Nanobody design notes on a DUF3253 domain-containing protein

Target, a DUF3253 domain-containing protein from an Anaerolineales bacterium: MSSKKYTKKISDEEVRETILQMCSAAGTDSSVKPEDIAIEIYPEEWQSVLKRVRLFAKQLALTNEIEILRKGQPVDPNDFKGLIRLRVTEAFLNGDNERANLSIA

Starting nanobody (VHH): QVQLVESGGGLAKPGGSLRLSCVATGTVGLIQSAGWYRQAPGKDRELVAEIKINGKTNYADSVKGRFTISRDDAKNAVYLQMSDLKSEDTAVYYCNIRIIYFIGDPTIAEDYWGQGTRVTVSS

A model of the two together, with the target as the first chain:
Amino acid sequence: MSSKKYTKKISDEEVRETILQMCSAAGTDSSVKPEDIAIEIYPEEWQSVLKRVRLFAKQLALTNEIEILRKGQPVDPNDFKGLIRLRVTEAFLNGDNERANLSIA
Amino acid sequence: QVQLVESGGGLAKPGGSLRLSCVATGTVGLIQSAGWYRQAPGKDRELVAEIKINGKTNYADSVKGRFTISRDDAKNAVYLQMSDLKSEDTAVYYCNIRIIYFIGDPTIAEDYWGQGTRVTVSS
Repeated sequence: MSSKKYTKKISDEEVRETILQMCSAAGTDSSVKPEDIAIEIYPEEWQSVLKRVRLFAKQLALTNEIEILRKGQPVDPNDFKGLIRLRVTEAFLNGDNERANLSIA
Repeated sequence: QVQLVESGGGLAKPGGSLRLSCVATGTVGLIQSAGWYRQAPGKDRELVAEIKINGKTNYADSVKGRFTISRDDAKNAVYLQMSDLKSEDTAVYYCNIRIIYFIGDPTIAEDYWGQGTRVTVSS
């Protein structure tokens, strides 16, 4: 029986959360490989989620939660190819996200 | 919906210790940061300690070296270990947890507050 027929259901939220968790743990002085994130999410068939990891990394970079790096240099999230790494931004770590529910009173 | 359950407050003598706990229940997303605030009678609410998703901490000058904040993401919990307590630490302590949700594009942060737990330090 092949495991291919029983695909693990992995939500988009889980992928985005794992990217941010792993990049935050690495900090602004380090970076994370997309492959390592995919392995964390689905170690048995991590290749099956790698494309989604790269897609959501692009999304998070466009909203400045992370940066996409090639050879240690930030690149355009709309125009990158090849081997990349991901790094959390100071903006995300400092809580510079869109404000919601700050007036919970 | 997220609710915070605070515990660990109470009465202490000067020089004593207390450990405050704050546990988030419900649909808990990614905890971006968490902290403890306090409000003494007749005073404004002030930040006591804060811990970010990467483990970096920030403390009020008045508690540095005496208080330690920590978080346990597996339990969605935040703790404040208070040591060498002083009478001026008497206050109601409030837990705050900032949670990230992926609602469309962009991400949204929501702040949740506990109901408060009283700490009284007296001879």

The site combined target helices bearing Arg16, Glu17, Leu20, Ser24, Phe92 and Leu93 with loops bearing Glu65 and Asn97 to Ala100. At the start, binder Leu30 (CDR1) and Phe102 (CDR3) lay against the Leu20 helix, Gln32 (CDR1), Ile53 and Asn54 (CDR2) gathered around target Phe92 and Leu93, and Thr107 (CDR3) hydrogen-bonded to target Glu65.

Numbering ran sequentially along each chain, not by an antibody scheme. Nothing was measured at the bench, and all structures and outcomes were computed. Each candidate was built from and compared with the template, the best design up to that point.

Candidate 1 made Y101R and I108L in CDR3, where neither original residue touched the target steadily. It ranked better and became the template. The new residues found no steady partners either, but binder Ile100 now rested on target Phe92, and binder Asp111 formed a salt bridge with target Arg99, which also came near the like-charged binder Arg98. The benefit may have come indirectly, through the shape of the loop.

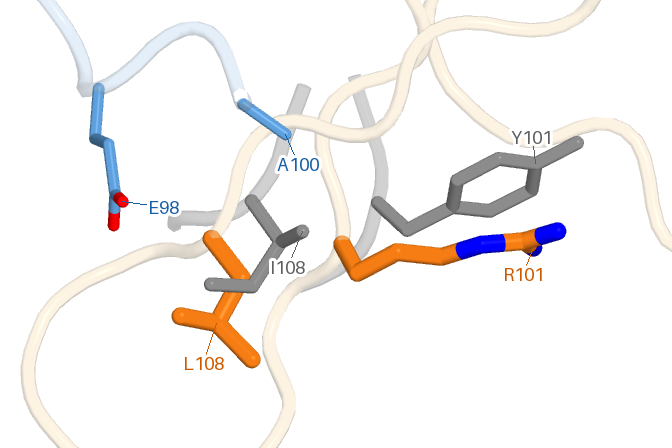
Y101R and I108L with target Glu98 and Ala100, old side chains in gray, new ones in orange and target residues in blue. In every panel, a dashed line is a polar contact in that particular model; the text counts only contacts that most of the models share.

Candidate 2 carried D105T and T107V in CDR3. By now Asp105 only grazed target Thr63, and Thr107 only grazed target Leu60, Thr63, Glu65 and Asn97. The modelled interaction got stronger, and both changes were kept. Thr105 settled against target Thr63 and Val107 against Glu65, while binder Trp113 reached target Ile104 and the Asp111 salt bridge lapsed. Closer packing or removal of a negative charge near this acidic patch could have helped.

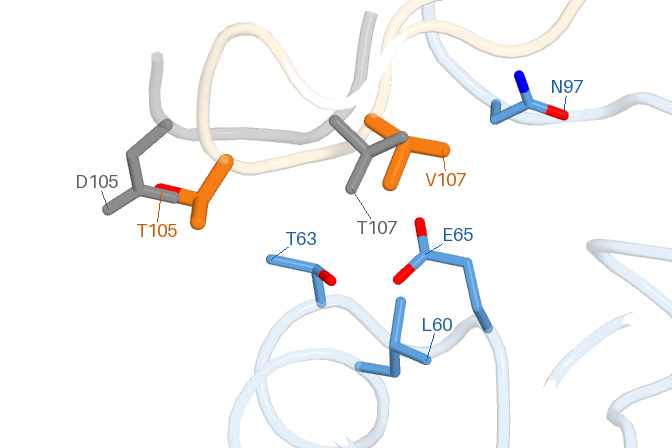
D105T and T107V with target Leu60, Thr63, Glu65 and Asn97.

Candidate 3 combined I100H and L108M. Binder Ile100 had rested on target Phe92, and Leu108 on target Glu98 and Ala100. The pair was predicted to be harmful and was dropped. His100 retained Phe92 and hydrogen-bonded to target Glu65, but Met108 kept only Ala100. Binder Phe102 and Pro106 also lost target Glu17 and Thr63, respectively, suggesting that the new bond did not repay the lost packing.

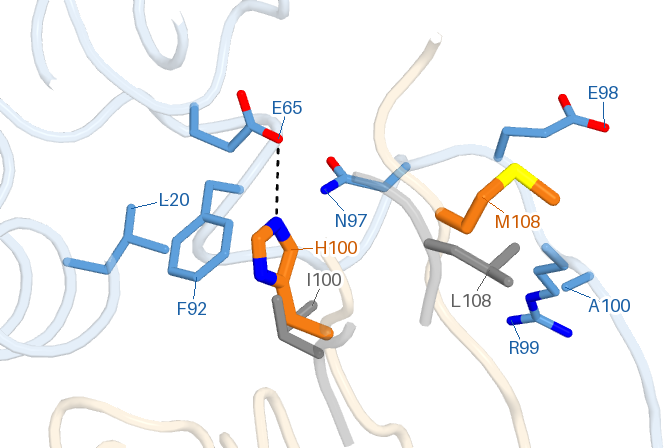
I100H and L108M with target Glu65, Phe92, Glu98 and Ala100.

Candidate 4 was P106R alone, replacing a CDR3 proline that lay against target Thr63. It ranked far better and became the template. Arg106 formed a salt bridge with target Glu98, and the backbone of binder Gly104 hydrogen-bonded to target Arg16, though the Trp113 contact disappeared. The charge pair probably contributed, and removing the rigid proline may have let the backbone settle.

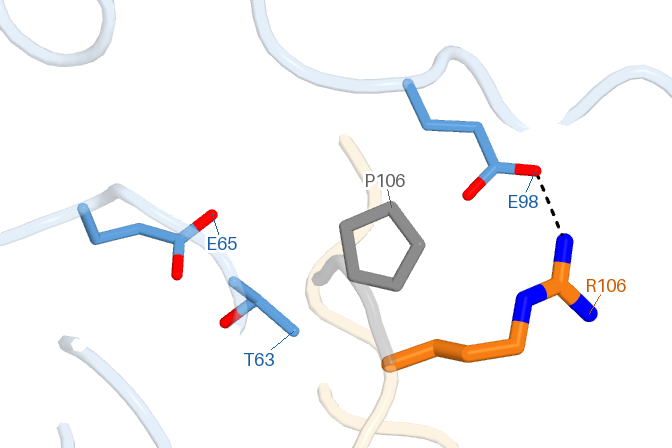
P106R with target Thr63, Glu65 and Glu98.

Candidate 5 tried N54W in CDR2, where Asn54 leaned on target Leu93. It was less likely to bind, by the model, and the template stayed. Trp54 touched that same leucine, so the large ring apparently added bulk without finding another partner.

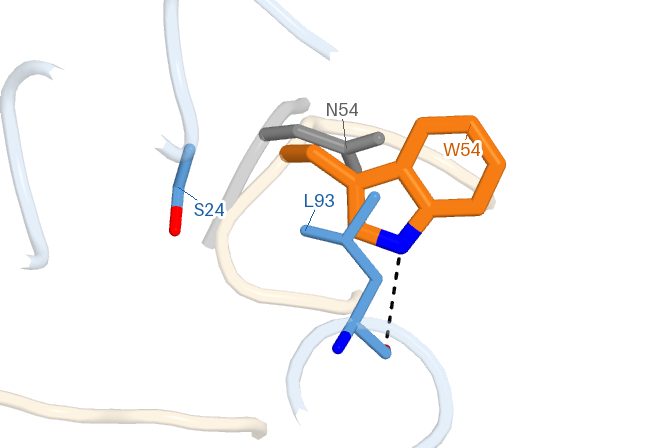
N54W with target Ser24 and Leu93.

Candidate 6 paired L30V with R106L. Leu30 had covered target Glu17 and Leu20, and Arg106 had paired with target Glu98. Expected to be a weaker binder, it was set aside. Val30 touched target Glu17 and Gln21 but not Leu20, and Leu106 had no steady partner. Losing either the hydrophobic contact or the salt bridge could explain the decline.

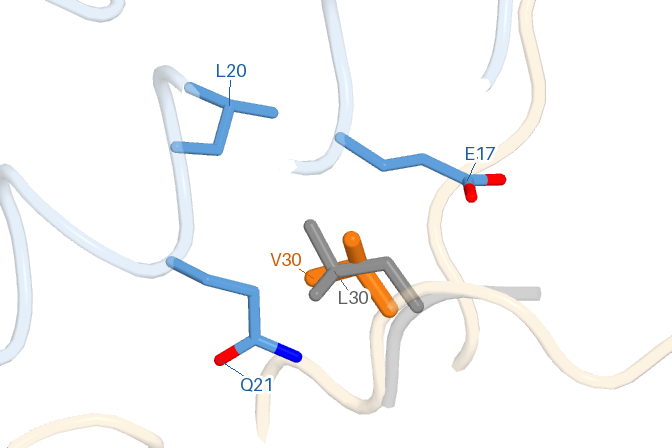
L30V with target Glu17, Leu20 and Gln21.

Candidate 7 made I53Q at a CDR2 residue that spanned target Ser24 and Phe92. The modelled interaction weakened, so Ile53 stayed. Gln53 held Ser24 but lost Phe92, while the backbone of binder Val107 gained a hydrogen bond to target Asn97. A polar amide was presumably a poorer neighbor for the aromatic ring.

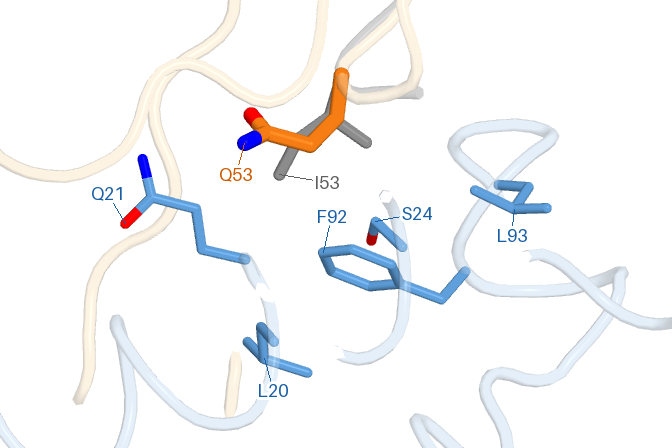
I53Q with target Ser24, Phe92 and Leu93.

Candidate 8 carried N54A and F102W. Asn54 had touched target Leu93, and Phe102 had lain across target Glu13, Arg16, Glu17 and Leu20. It ranked worse and was dropped. Ala54 hardly reached the target, and Trp102 kept Arg16 and Leu20 but traded both glutamates for target Leu60. Alanine may have been too small, tryptophan too large, or both.

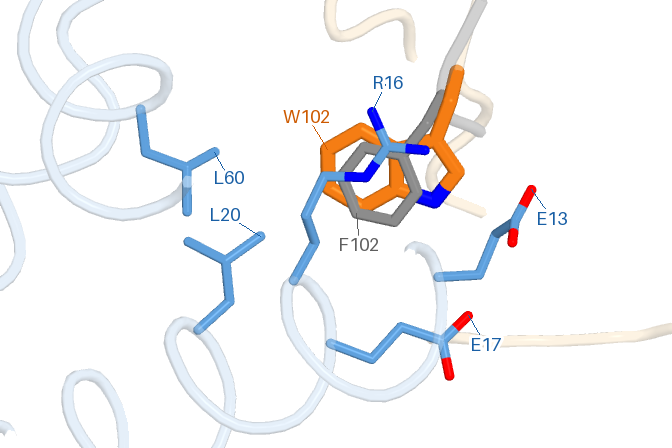
F102W with target Glu13, Arg16, Glu17, Leu20 and Leu60.

Candidate 9, L108G, removed a side chain that rested on target Glu98. The change was predicted to be harmless but no real gain, and the template was retained. Gly108 made a backbone hydrogen bond to target Asn97, which perhaps offset the lost packing.

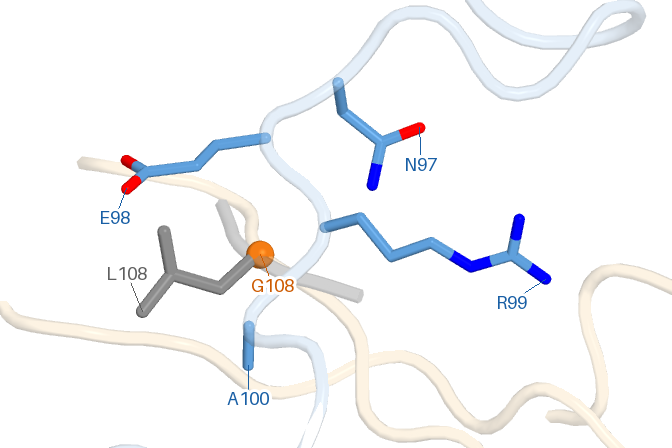
L108G with target Asn97, Glu98, Arg99 and Ala100.

Candidate 10 made R98E and V107K in CDR3. Binder Arg98 had sat against the like-charged target Arg99, and Val107 against target Glu65. By the model it was far less likely to bind, and it was discarded. Both new residues formed salt bridges with those partners, and Lys107 also reached target Phe92 and Asn97. However, binder Gln32 and Ile100 no longer packed against Phe92, and Phe102 lost target Glu13. The long lysine may have displaced contacts worth more than the new charge pairs.

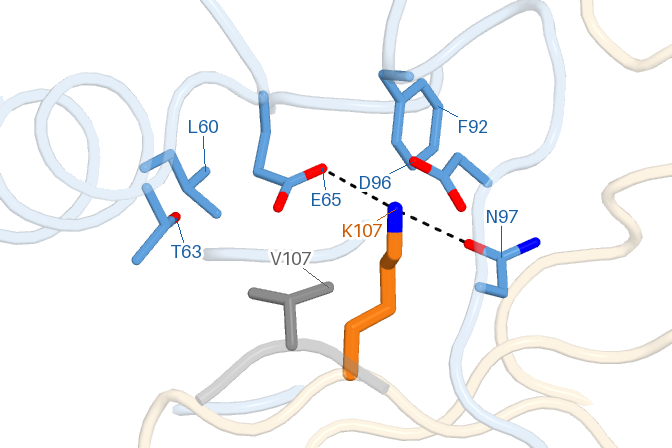
V107K with target Glu65, Phe92 and Asn97.

Candidate 11 joined N54W to T105W. Asn54 had contacted target Leu93, while Thr105 now only brushed target Arg16, Gln59 and Thr63. It ranked below the template and was not kept. Trp54 stayed on Leu93, and Trp105 lay against Gln59 and Thr63. Since N54W alone had ranked worse, the effect of T105W remained unclear.

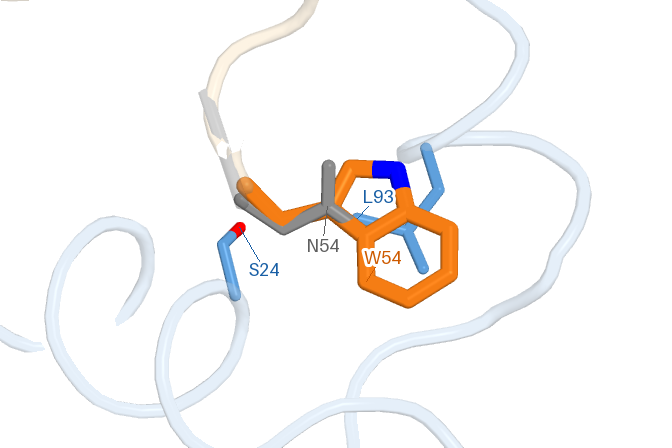
N54W beside target Ser24 and Leu93.

Candidate 12 combined F102P and R106K, replacing the ring that spanned target Glu13 to Leu20 and the arginine paired with target Glu98. The modelled interaction became much weaker, and the template stood. Lys106 preserved the salt bridge, whereas Pro102 touched only target Arg16, so loss of the ring seemed the likelier cause.

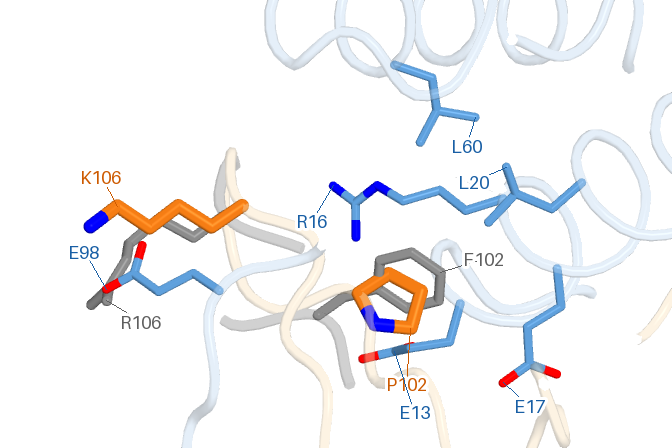
F102P and R106K with target Glu13, Arg16, Glu17, Leu20 and Glu98.

Candidate 13 tried L30K and R106M, where Leu30 had touched target Glu17 and Leu20 and Arg106 had bridged to target Glu98. It ranked far worse and was dropped. Lys30 kept Glu17 and hydrogen-bonded to target Gln21 but left Leu20, and Met106 only skimmed Glu98. Binder Asn54 also took over target Ser24 from Ile53. As in candidate 6, the Leu20 contact and the salt bridge vanished together, so their costs could not be separated.

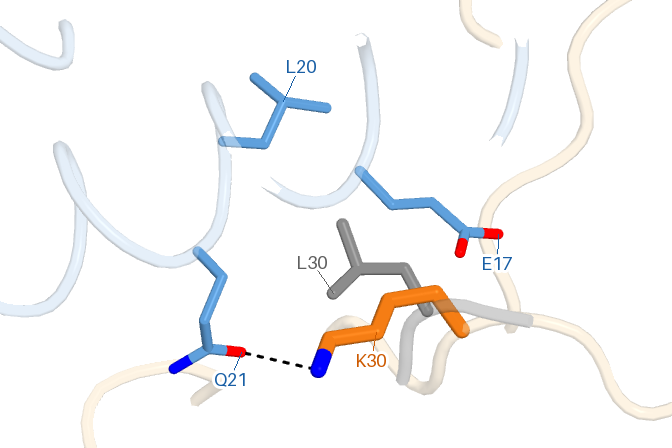
L30K with target Glu17, Leu20 and Gln21.

Candidate 14 made F102S and E110V in CDR3. Phe102 had covered the target's Leu20 helix, and Glu110 had touched target Ala100. It was expected to be a much weaker binder and was rejected. Ser102 hydrogen-bonded to target Arg16 but reached nothing else, and Val110 shifted to target Leu102. A small polar group probably could not replace the ring's broad contact.

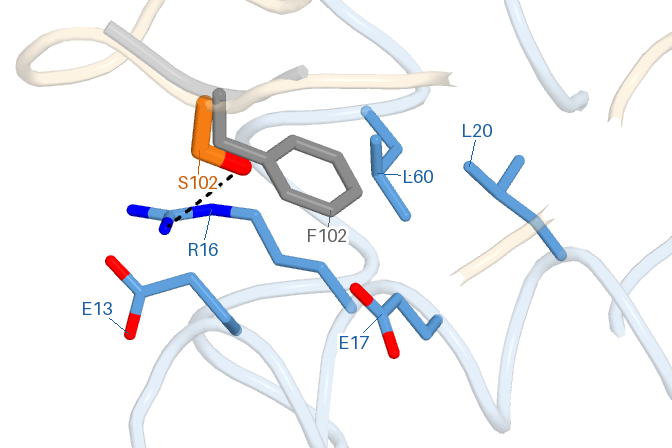
F102S with target Glu13, Arg16, Glu17 and Leu20.

Candidate 15 carried G104D and A109T. Both original CDR3 residues had hydrogen-bonded through their backbones, Gly104 to target Arg16 and Ala109 to the backbone of target Glu98 and Ala100. Together the changes were predicted to be harmful, and neither was kept. All those bonds persisted, so the contacts did not explain the result.

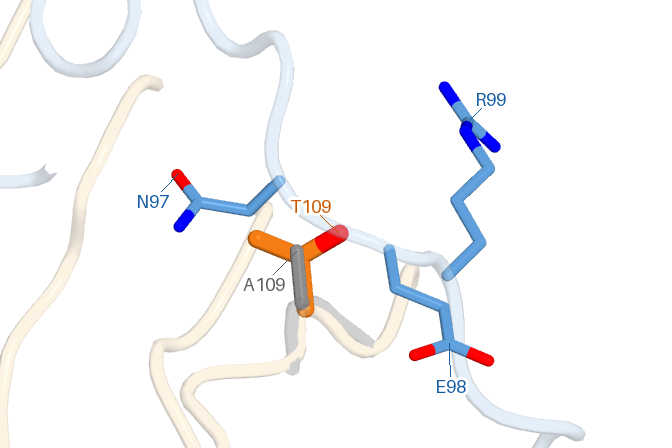
A109T with target Asn97, Glu98 and Arg99.

Candidate 16 was K52M, at a CDR2 lysine hydrogen-bonded to target Asn94. It ranked about level with the template, which was retained. Met52 rested against Asn94 instead, and the backbone of binder Val107 bonded to target Asn97, apparently an even trade.

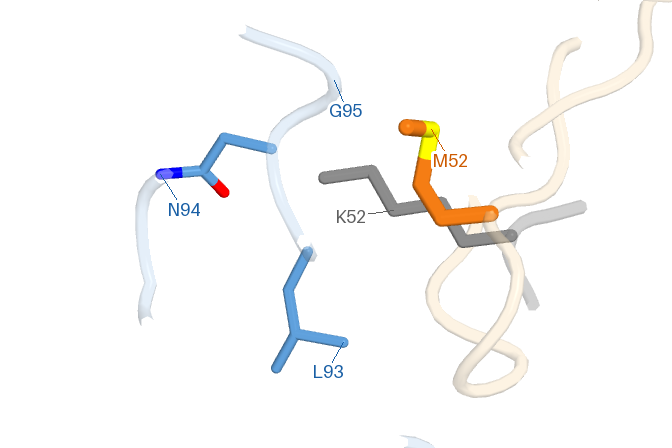
K52M with target Leu93, Asn94 and Gly95.

Candidate 17 paired N54T with V107R, at residues that touched target Leu93 and Glu65, respectively. The model made it far less likely to bind, and it was dropped. Thr54 added target Ser24, and Arg107 formed a salt bridge with Glu65 and touched target Asn97. Binder Gln32 lost its bond to Asn97, and both it and Ile100 lost their packing against target Phe92. The resemblance to candidate 10 suggested crowding by a long, positive side chain at 107.

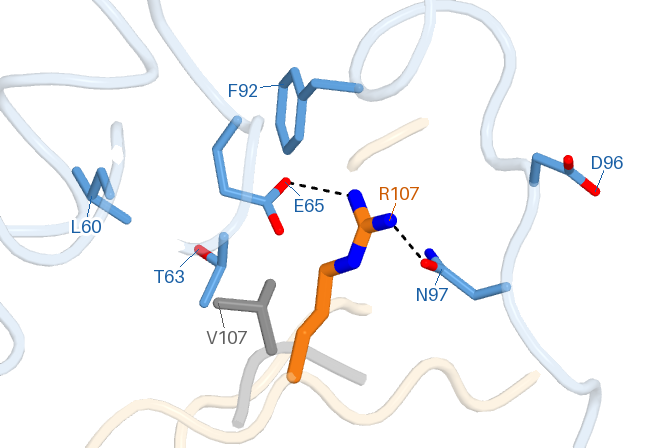
V107R with target Glu65, Phe92 and Asn97.

Candidate 18 made N54F and L108Q, where Asn54 had leaned on target Leu93 and Leu108 on target Glu98. The modelled interaction got weaker, leaving the template unchanged. Phe54 stayed on Leu93 and Gln108 merely grazed target Ala100, although binder Lys52 gained contact with target Asn94. Because Leu108 had been dispensable in candidate 9, the ring at 54 was a plausible culprit.

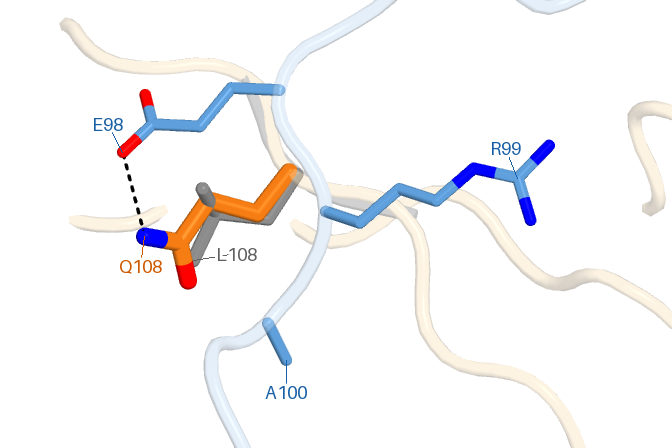
L108Q with target Glu98, Arg99 and Ala100.

Candidate 19 combined F102Y and A109L. Phe102 had touched target Glu13, Arg16, Glu17 and Leu20, and Ala109 had paired with the backbone of target Glu98 and Ala100. It ranked worse and was not kept. Leu109 retained the pairing and added target Gly95, Asn97 and Arg99, but Tyr102 lost Leu20, and binder Gln32 moved its hydrogen bond from Asn97 to the backbone of target Leu93. Either shift may have outweighed the added packing.

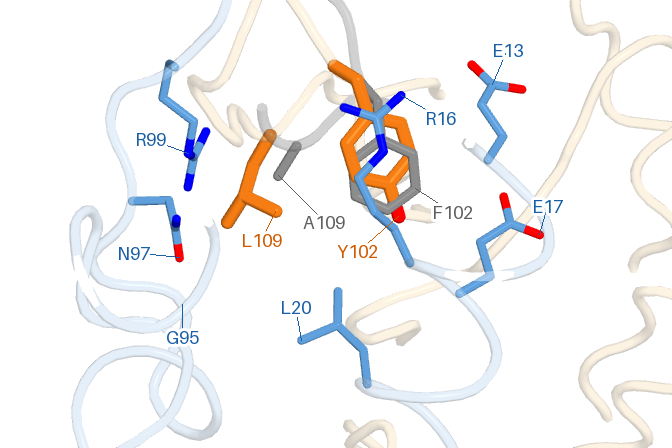
F102Y and A109L with target Glu13, Arg16, Glu17, Leu20, Gly95, Asn97 and Arg99.

The best design overall was candidate 4, carrying Y101R, D105T, P106R, T107V and I108L, all in CDR3. It ranked far better than the start, and its interface was predicted with confidence.

Final sequence: QVQLVESGGGLAKPGGSLRLSCVATGTVGLIQSAGWYRQAPGKDRELVAEIKINGKTNYADSVKGRFTISRDDAKNAVYLQMSDLKSEDTAVYYCNIRIIRFIGTRVLAEDYWGQGTRVTVSS

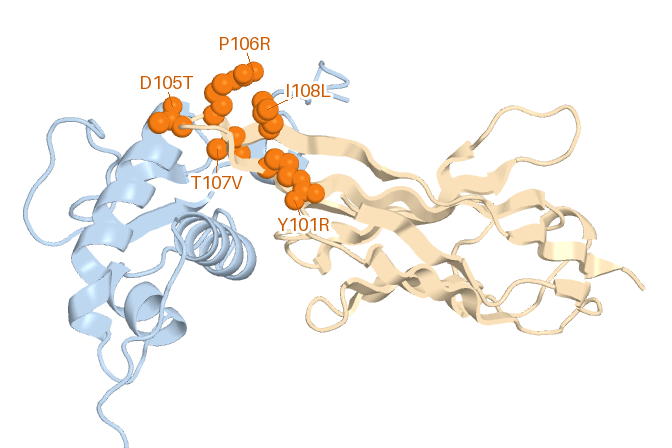
The whole final complex, with the target in pale blue, the binder in pale orange and side chains that differ from the start as orange spheres.

The predictions favored a binder that covered target Leu20 with Leu30 and Phe102, and surrounded target Phe92 with Gln32, Ile53 and Ile100. Along the target's Glu98 to Ala100 loop, they favored a positive side chain at binder 106 facing Glu98, backbone pairing through a small Ala109, and Asp111, which again bridged to target Arg99 in the final design. Arg106 was the clearest single gain. A compact valine suited binder position 107, while 52 tolerated methionine and 108 glycine.

The predictions disfavored glutamine at binder 53 and tryptophan at 54. On the less certain evidence of paired changes, they also disfavored other replacements of Asn54, replacing Phe102 or Leu30, neutralizing 106, and long, positive residues at 107. New salt bridges and hydrogen bonds did not rescue any candidate that gave up packing on target Leu20 or Phe92.